Student: What surface does this minibinder cover on its target, a bacterial phage associated protein?
The target sequence is MENGQRNKRFPLEKRIFYLEHSGRYLMICALSDYSQNKHTVVMANFIYPDEKTDWRNLDDLFNELVLEELQASFMDWYPTVEEAINRHLEDFS
The starting binder is MIDLEEIKRYLESLKKSKKEKFNITIDGESYRLSLSSIAKALFGAYAIINNPKLYEKASEEAREIAREILEKVKEVAEEEEKQ

Co-folded model of the target and the binder:
């Protein structure tokens, strides 16, 4: 249901996931392309509760990375966002 | 001083190797990264250095790491030209 409606109107979606680990959060920013039913992780950043986070700067960085990575075609795309996240975490484990 | 074309050439050379993982050192830490993760690091570093809005808001540590990442690619590109 949602994929069909999203493909018609909003083919690209930024998705944000927070994974708690050792008193901090890993913020995972993914991109879903519903026109091709594929998903990727664009960036991931640790968020520390005792530090001030410049949320606007992180948004700007995401947008720059999307522009560069989409143009360069070096992204690894997966059939689900869960697979994309799992694969990303394997690289940094 | 590396430009976007050099980054793309470097990534294409890694892609042609057909390796799944590459050993990369960033900020004194060693990683075994896929091509896509290396591309994310390079494009992120490039964005921080070359977008004045991002550069102004980045921490000095982030700026330093970004410069290191880009310099490593430039060193490899220059060595390949000599061969």
């Amino acid at each position: 249901m949602e994929n069909g409606q999203r493909n018609k109107r909003f083919p690209l979606e930024k998705r944000i996931f927070y994974l708690e680990h050792s008193g901090r959060y890993l913020m995972i920013c993914a991109l879903s392309d519903y026109s091709q039913n594929k998903h990727t992780v664009v960036m991931a950043n640790f968020i520390y509760p005792d530090e001030k986070t410049d949320w606007r700067n992180l948004d700007d960085l995401f947008n720059e990375l999307v522009l560069e990575e989409l143009q360069a075609s070096f992204m690894d795309w997966y059939p689900t966002v869960e697979e994309a996240i799992n694969r990303h975490l394997e690289d940094f484990s | 001083m590396i430009d976007l074309e050099e980054i793309k050439r470097y990534l294409e050379s890694l892609k042609k190797s057909k390796k799944e993982k590459f050993n990369i050192t960033i900020d004194g830490e060693s990683y075994r990264l896929s091509l896509s993760s290396i591309a994310k690091a390079l494009f992120g570093a490039y964005a921080i250095i070359n977008n004045p809005k991002l550069y102004e808001k980045a921490s000095e540590e982030a700026r330093e790491i970004a410069r290191e990442i880009l310099e490593k690619v430039k060193e490899v590109a220059e060595e390949e030209e000599k061969q």

Tutor: It covers a mostly helical face, where the target's acidic D60, E64, E68, D76 and D91 mix with hydrophobic L61, F74 and F92. All structures and outcomes here are computed predictions, untested by experiment.

Student: What happens with L to V at position 11, S to H at 37 and N to Y at 51?

Tutor: The design ranks worse than the parent sequence, initially the starting binder. In the parent, L11 rests against target F74, while S37 and N51 hydrogen bond to target D91 and E64. The variant cannot be placed reliably, leaving the cause open.

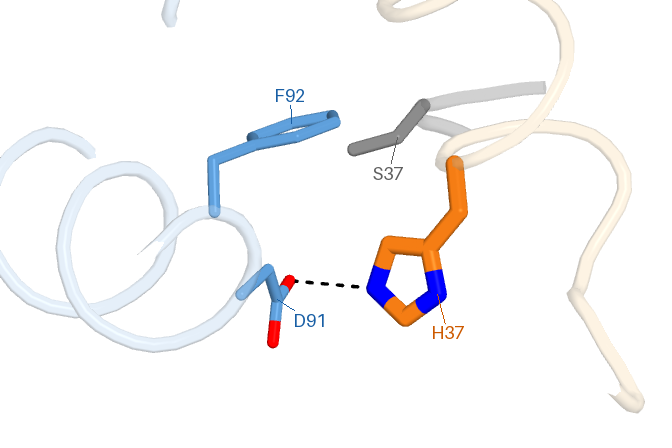
S to H at position 37 near target D91 and F92, with the old side chain gray, the new orange and target residues blue. In every panel, a dashed line is a polar contact in that particular model; some don't hold up in repeat predictions, and the text doesn't count them.

Student: And A to P at position 47 with K to E at 57?

Tutor: The pair is predicted to be harmful, and the pose becomes uncertain. Binder A47 sits against target E64, and K57 against target N57. Proline may disrupt the second helix, while glutamate brings negative charge to an acidic patch.

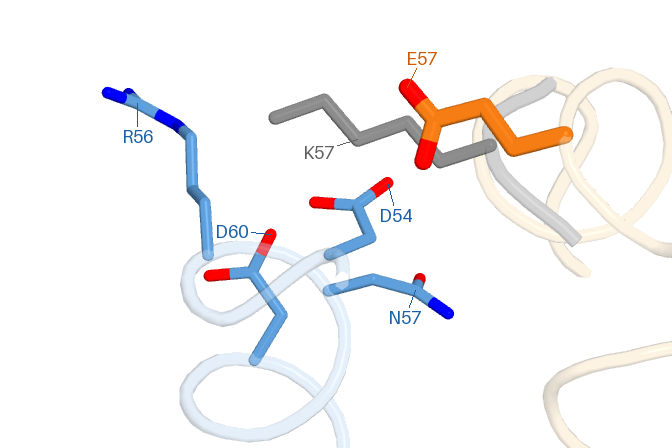
K to E at position 57, with target D54, R56, N57 and D60.

Student: How about L to R at position 11 and S to L at 36?

Tutor: This comes out behind in the prediction, with no dependable pose. Arginine puts charge where leucine meets target F74, and leucine cannot make serine's hydrogen bond to target D76. Either could matter.

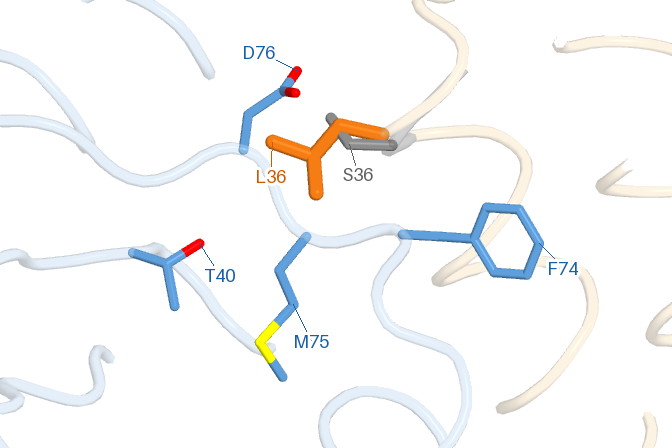
S to L at position 36, overlaid on the parent's pose near target T40, F74, M75 and D76.

Student: What about S to P at position 34, S to T at 36 and K to E at 57?

Tutor: Together they are predicted to be harmless, but no improvement. Binder P34 touches target D91 without serine's hydrogen bond, and T36 bonds to target D76's backbone. Binder E57 is tolerated near target D54 and D60, which casts suspicion on the earlier proline at 47.

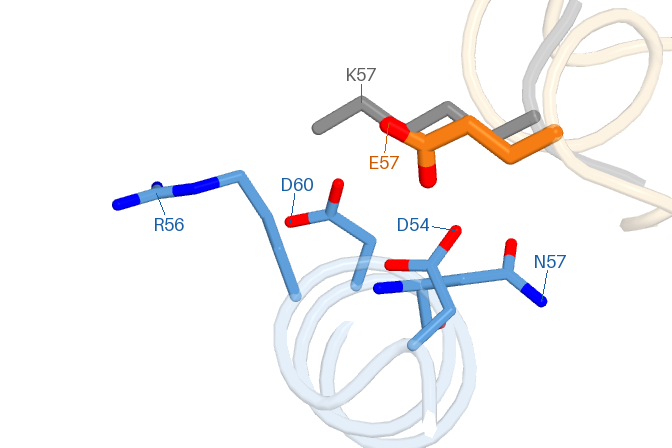
K to E at position 57 beside target D54, R56, N57 and D60.

Student: Suppose we take S to R at position 34, A to L at 47 and K to R at 53?

Tutor: That ranks better and becomes the parent sequence. Binder R34, in a loop, gains a salt bridge to target D91, despite target R87 nearby. Binder L47 extends beyond target E64 to L61 and L65, while R53 loses lysine's salt bridge to target D60. Charge pairing and fuller packing plausibly outweigh that loss, though no change is isolated.

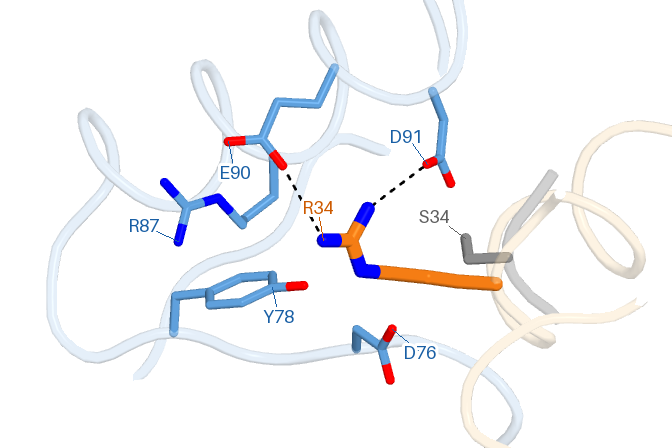
S to R at position 34 among target D76, Y78, R87, E90 and D91.

Student: What follows from S to Y at position 36, L to V at 54 and K to L at 57?

Tutor: A far poorer predicted binder, with no trustworthy pose. Tyrosine may crowd target M75 and D76, where serine fits. In the third helix, valine shortens the side chain meeting target D60 and L61, and leucine removes a charge beside target N57.

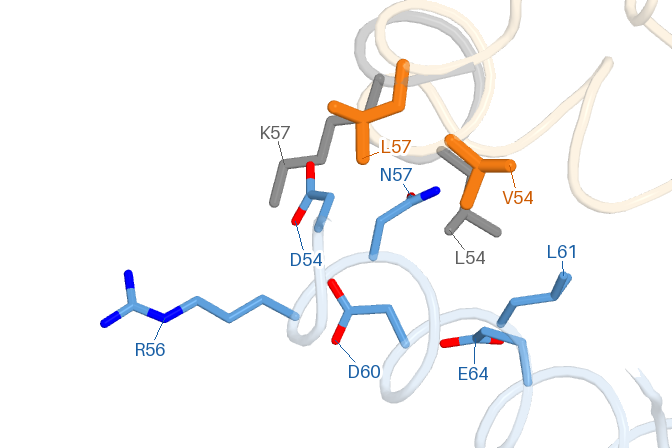
K to L at position 57 and L to V at 54, overlaid on the parent's pose near target D54, R56, N57, D60, L61 and E64.

Student: And K to I at position 40 alone?

Tutor: It is predicted to destabilize the complex greatly, leaving the pose unresolved. Binder K40 hydrogen bonds to target H88 and the backbone of V41. Isoleucine lacks both the reach and the polar tip, which probably explains it.

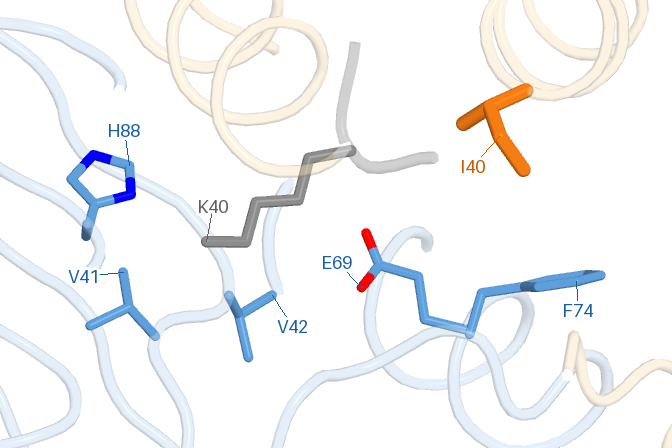
K to I at position 40, overlaid on the parent's pose near target V41, V42, E69, F74 and H88.

Student: What does L to R at position 33 do?

Tutor: It ranks far worse and cannot be placed with confidence. Binder L33, on a strand, now only grazes target D91, so contacts explain little. Perhaps charge there disturbs the binder's own packing.

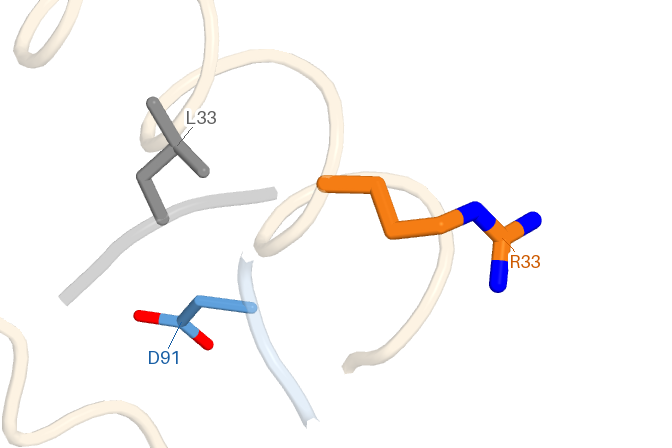
L to R at position 33, overlaid on the parent's pose beside target D91.

Student: And L to S at position 54?

Tutor: That is predicted to be harmful, again without a reliable pose. Binder L54 lies against target D60 and L61, and small, polar serine probably leaves that surface poorly covered.

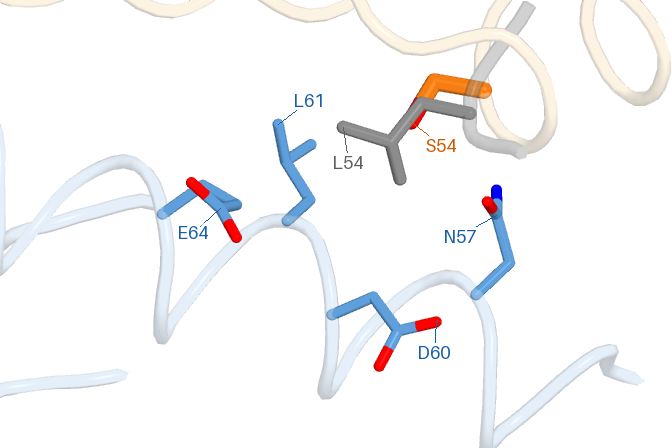
L to S at position 54, overlaid on the parent's pose near target N57, D60, L61 and E64.

Student: How do L to I at position 33 and A to L at 41 fare?

Tutor: They come out far ahead in the prediction, giving a new parent sequence. Binder I33 settles against target D91 and F92, and L41 reaches F92 where alanine has no steady contact. Enclosing that aromatic ring probably helps, but the credit cannot be divided.

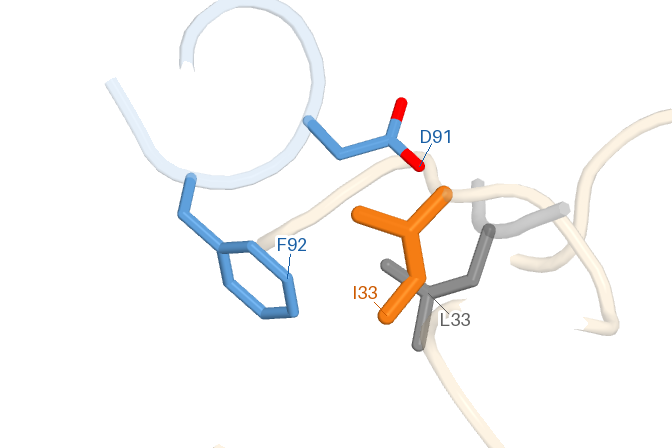
L to I at position 33, with target D91 and F92.

Student: What about L to F at position 54?

Tutor: It is predicted to stabilize the complex and is carried forward. Leucine in this parent meets target L61, whereas phenylalanine also spans N57, D60 and E64. Binder R34 gains a salt bridge to target E90 but loses a hydrogen bond to Y78. Given the serine result, position 54 seems to reward hydrophobic bulk.

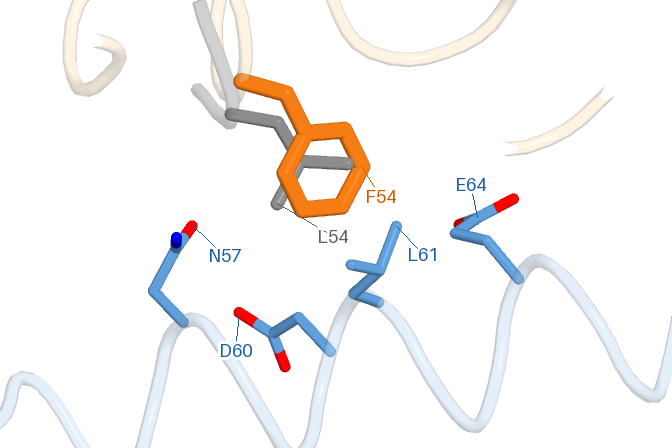
L to F at position 54 against target N57, D60, L61 and E64.

Student: And L to K at position 4, I to V at 7 and K to N at 57?

Tutor: The design ranks about level, so the parent sequence stays. Binder K4 adds a salt bridge to target E68, and V7, like isoleucine, just brushes target L70. Position 57 trades a salt bridge with target D54 for a hydrogen bond to target N57. These may offset one another.

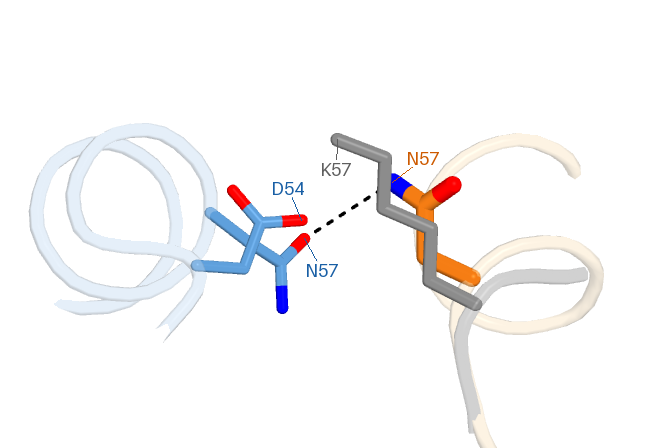
K to N at position 57, with target D54 and N57.

Student: How about E to L at position 12, K to R at 21 and F to M at 43?

Tutor: This is a poorer predicted binder. Position 12 still hardly meets target F74, and R21 pairs with target D91 as well as E90. But M43 loses phenylalanine's contact with target L70, and binder I33 leaves target F92. Lost packing may outweigh the added charge pairing.

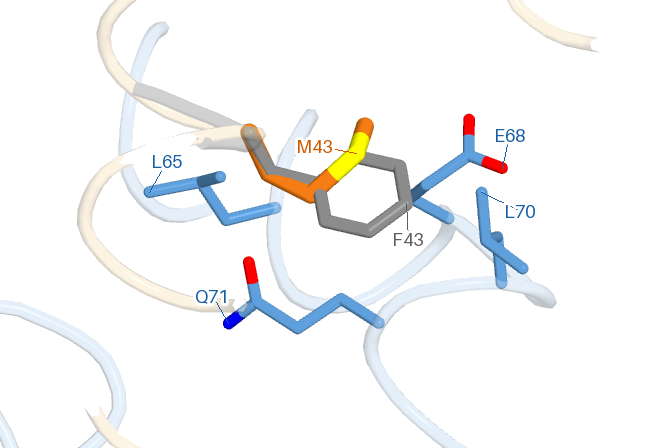
F to M at position 43 near target L65, E68, L70 and Q71.

Student: What of L to R at position 35, S to A at 36 and A to E at 39?

Tutor: They are predicted to be very harmful, and no clear pose emerges. Binder L35 and A39 both touch target F74, so charges probably spoil a hydrophobic patch. Alanine also removes serine's hydrogen bond to target D76.

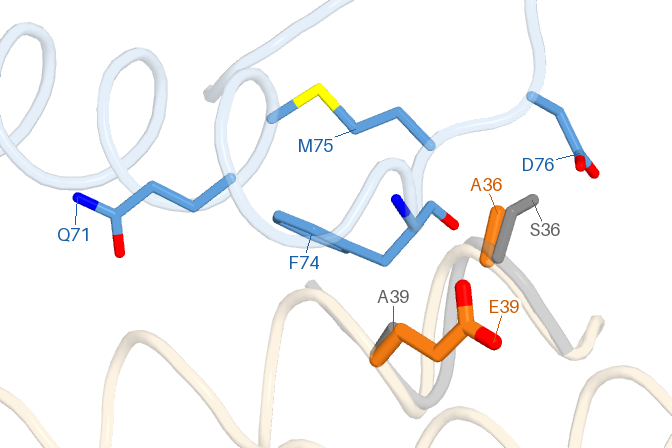
S to A at position 36 and A to E at 39, with target Q71, F74, M75 and D76.

Student: And K to Y at position 8 with G to R at 44?

Tutor: That falls far behind in the prediction. Binder Y8 moves from lysine's partner, target L70, to A72 and F74. Glycine only skims target L65, while R44 presses against it and bonds to target V42's backbone. The binder shifts, possibly to fit arginine, and its I33 loses target F92.

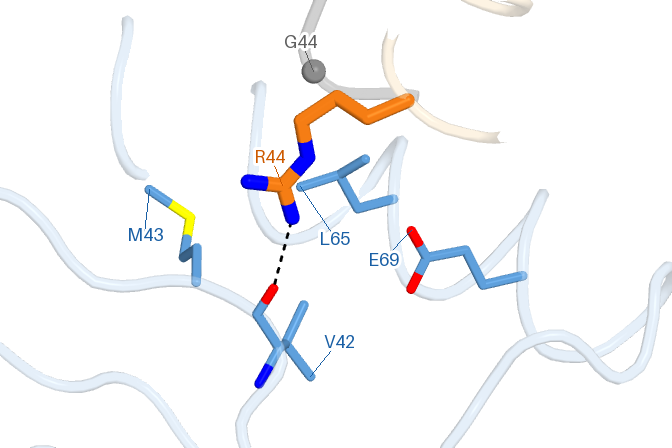
G to R at position 44 near target V42, M43, L65 and E69.

Student: What happens with I to E at position 33, S to T at 37 and F to I at 43?

Tutor: The design ranks far worse, with its placement uncertain. Glutamate replaces a hydrophobic contact with target F92 and may repel D91. Threonine could crowd serine's bond to that aspartate, and isoleucine removes the ring lying on target E68, L70 and Q71.

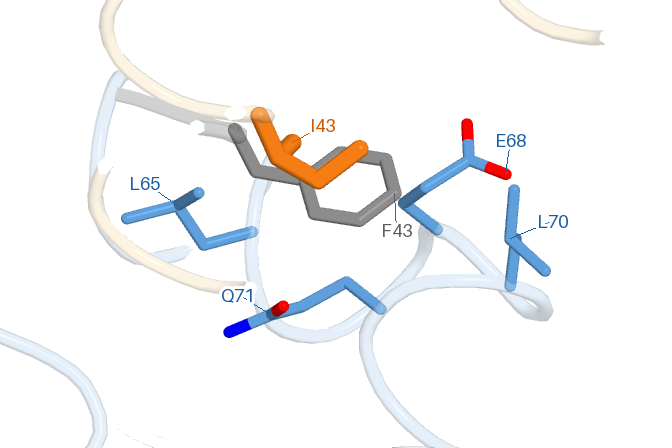
F to I at position 43, overlaid on the parent's pose near target L65, E68, L70 and Q71.

Student: And A to F at position 39 with G to R at 44?

Tutor: The pair is predicted to be roughly neutral and is not kept. Binder F39 extends beyond target F74 to E68, E69 and M75. Here R44 bonds to target N45 and touches L61, so arginine can be accommodated. Binder I33 again loses target F92, perhaps cancelling the gains.

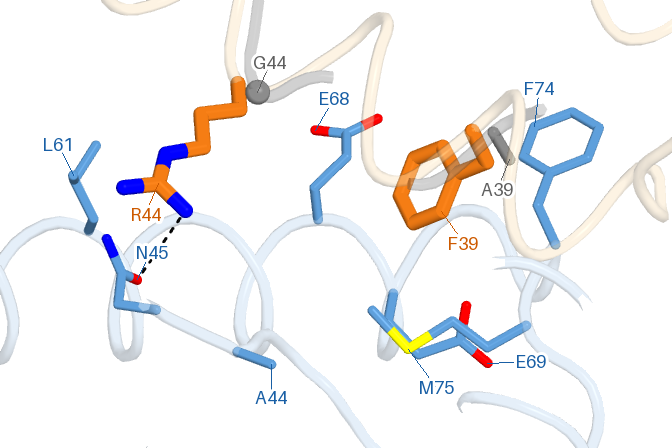
A to F at position 39 and G to R at 44, with target A44, N45, L61, E68, E69, F74 and M75.

Student: What about K to R at position 21 with G to R at 44?

Tutor: They are predicted to destabilize the complex substantially. Binder R21 adds a salt bridge to target D91, and R44 one to E69. Yet the pose shifts, I33 leaves target F92, and R34 loses its backbone bond to D91. Arginine at 44 seems to displace the binder in some sequence contexts.

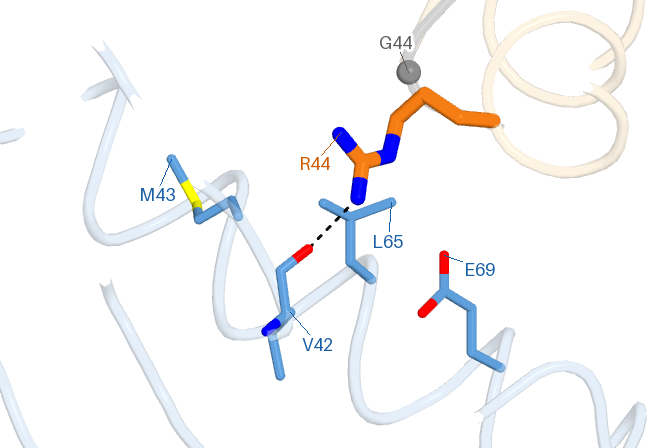
G to R at position 44 beside target V42, M43, L65 and E69.

Student: Which design is best overall?

Tutor: The parent sequence carrying I33, R34, L41, L47, R53 and F54, a far better predicted binder than the start, with a confidently modelled interface.
Its sequence is MIDLEEIKRYLESLKKSKKEKFNITIDGESYRIRLSSIAKLLFGAYLIINNPRFYEKASEEAREIAREILEKVKEVAEEEEKQ

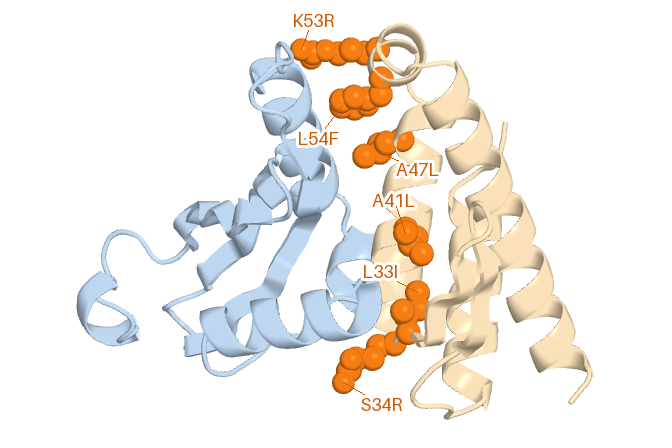
The final complex, with the target pale blue, the binder pale orange and side chains that differ from the start as orange spheres.

Student: So what does this target want from a binder?

Tutor: The predictions favor hydrophobic cover in three places: binder I33 and L41 on target F92, binder L47 and a bulky F54 around target L61, and binder L11, L35 and A39 on target F74. Binder F43 adds packing on target L70. Among polar contacts, they favor K40 reaching target V41 and H88, R34 pairing with target E90 and D91, and small hydroxyl side chains at 36 and 37 bonding to target D76 and D91. Position 57 appears tolerant.

The clearest things to avoid, each seen alone, are arginine at 33, isoleucine at 40 and serine at 54. Combined changes also argue, less firmly, against charges facing target F74, proline at 47, bulk at 36, and arginine at 44, whose extra contacts can come with a shifted pose.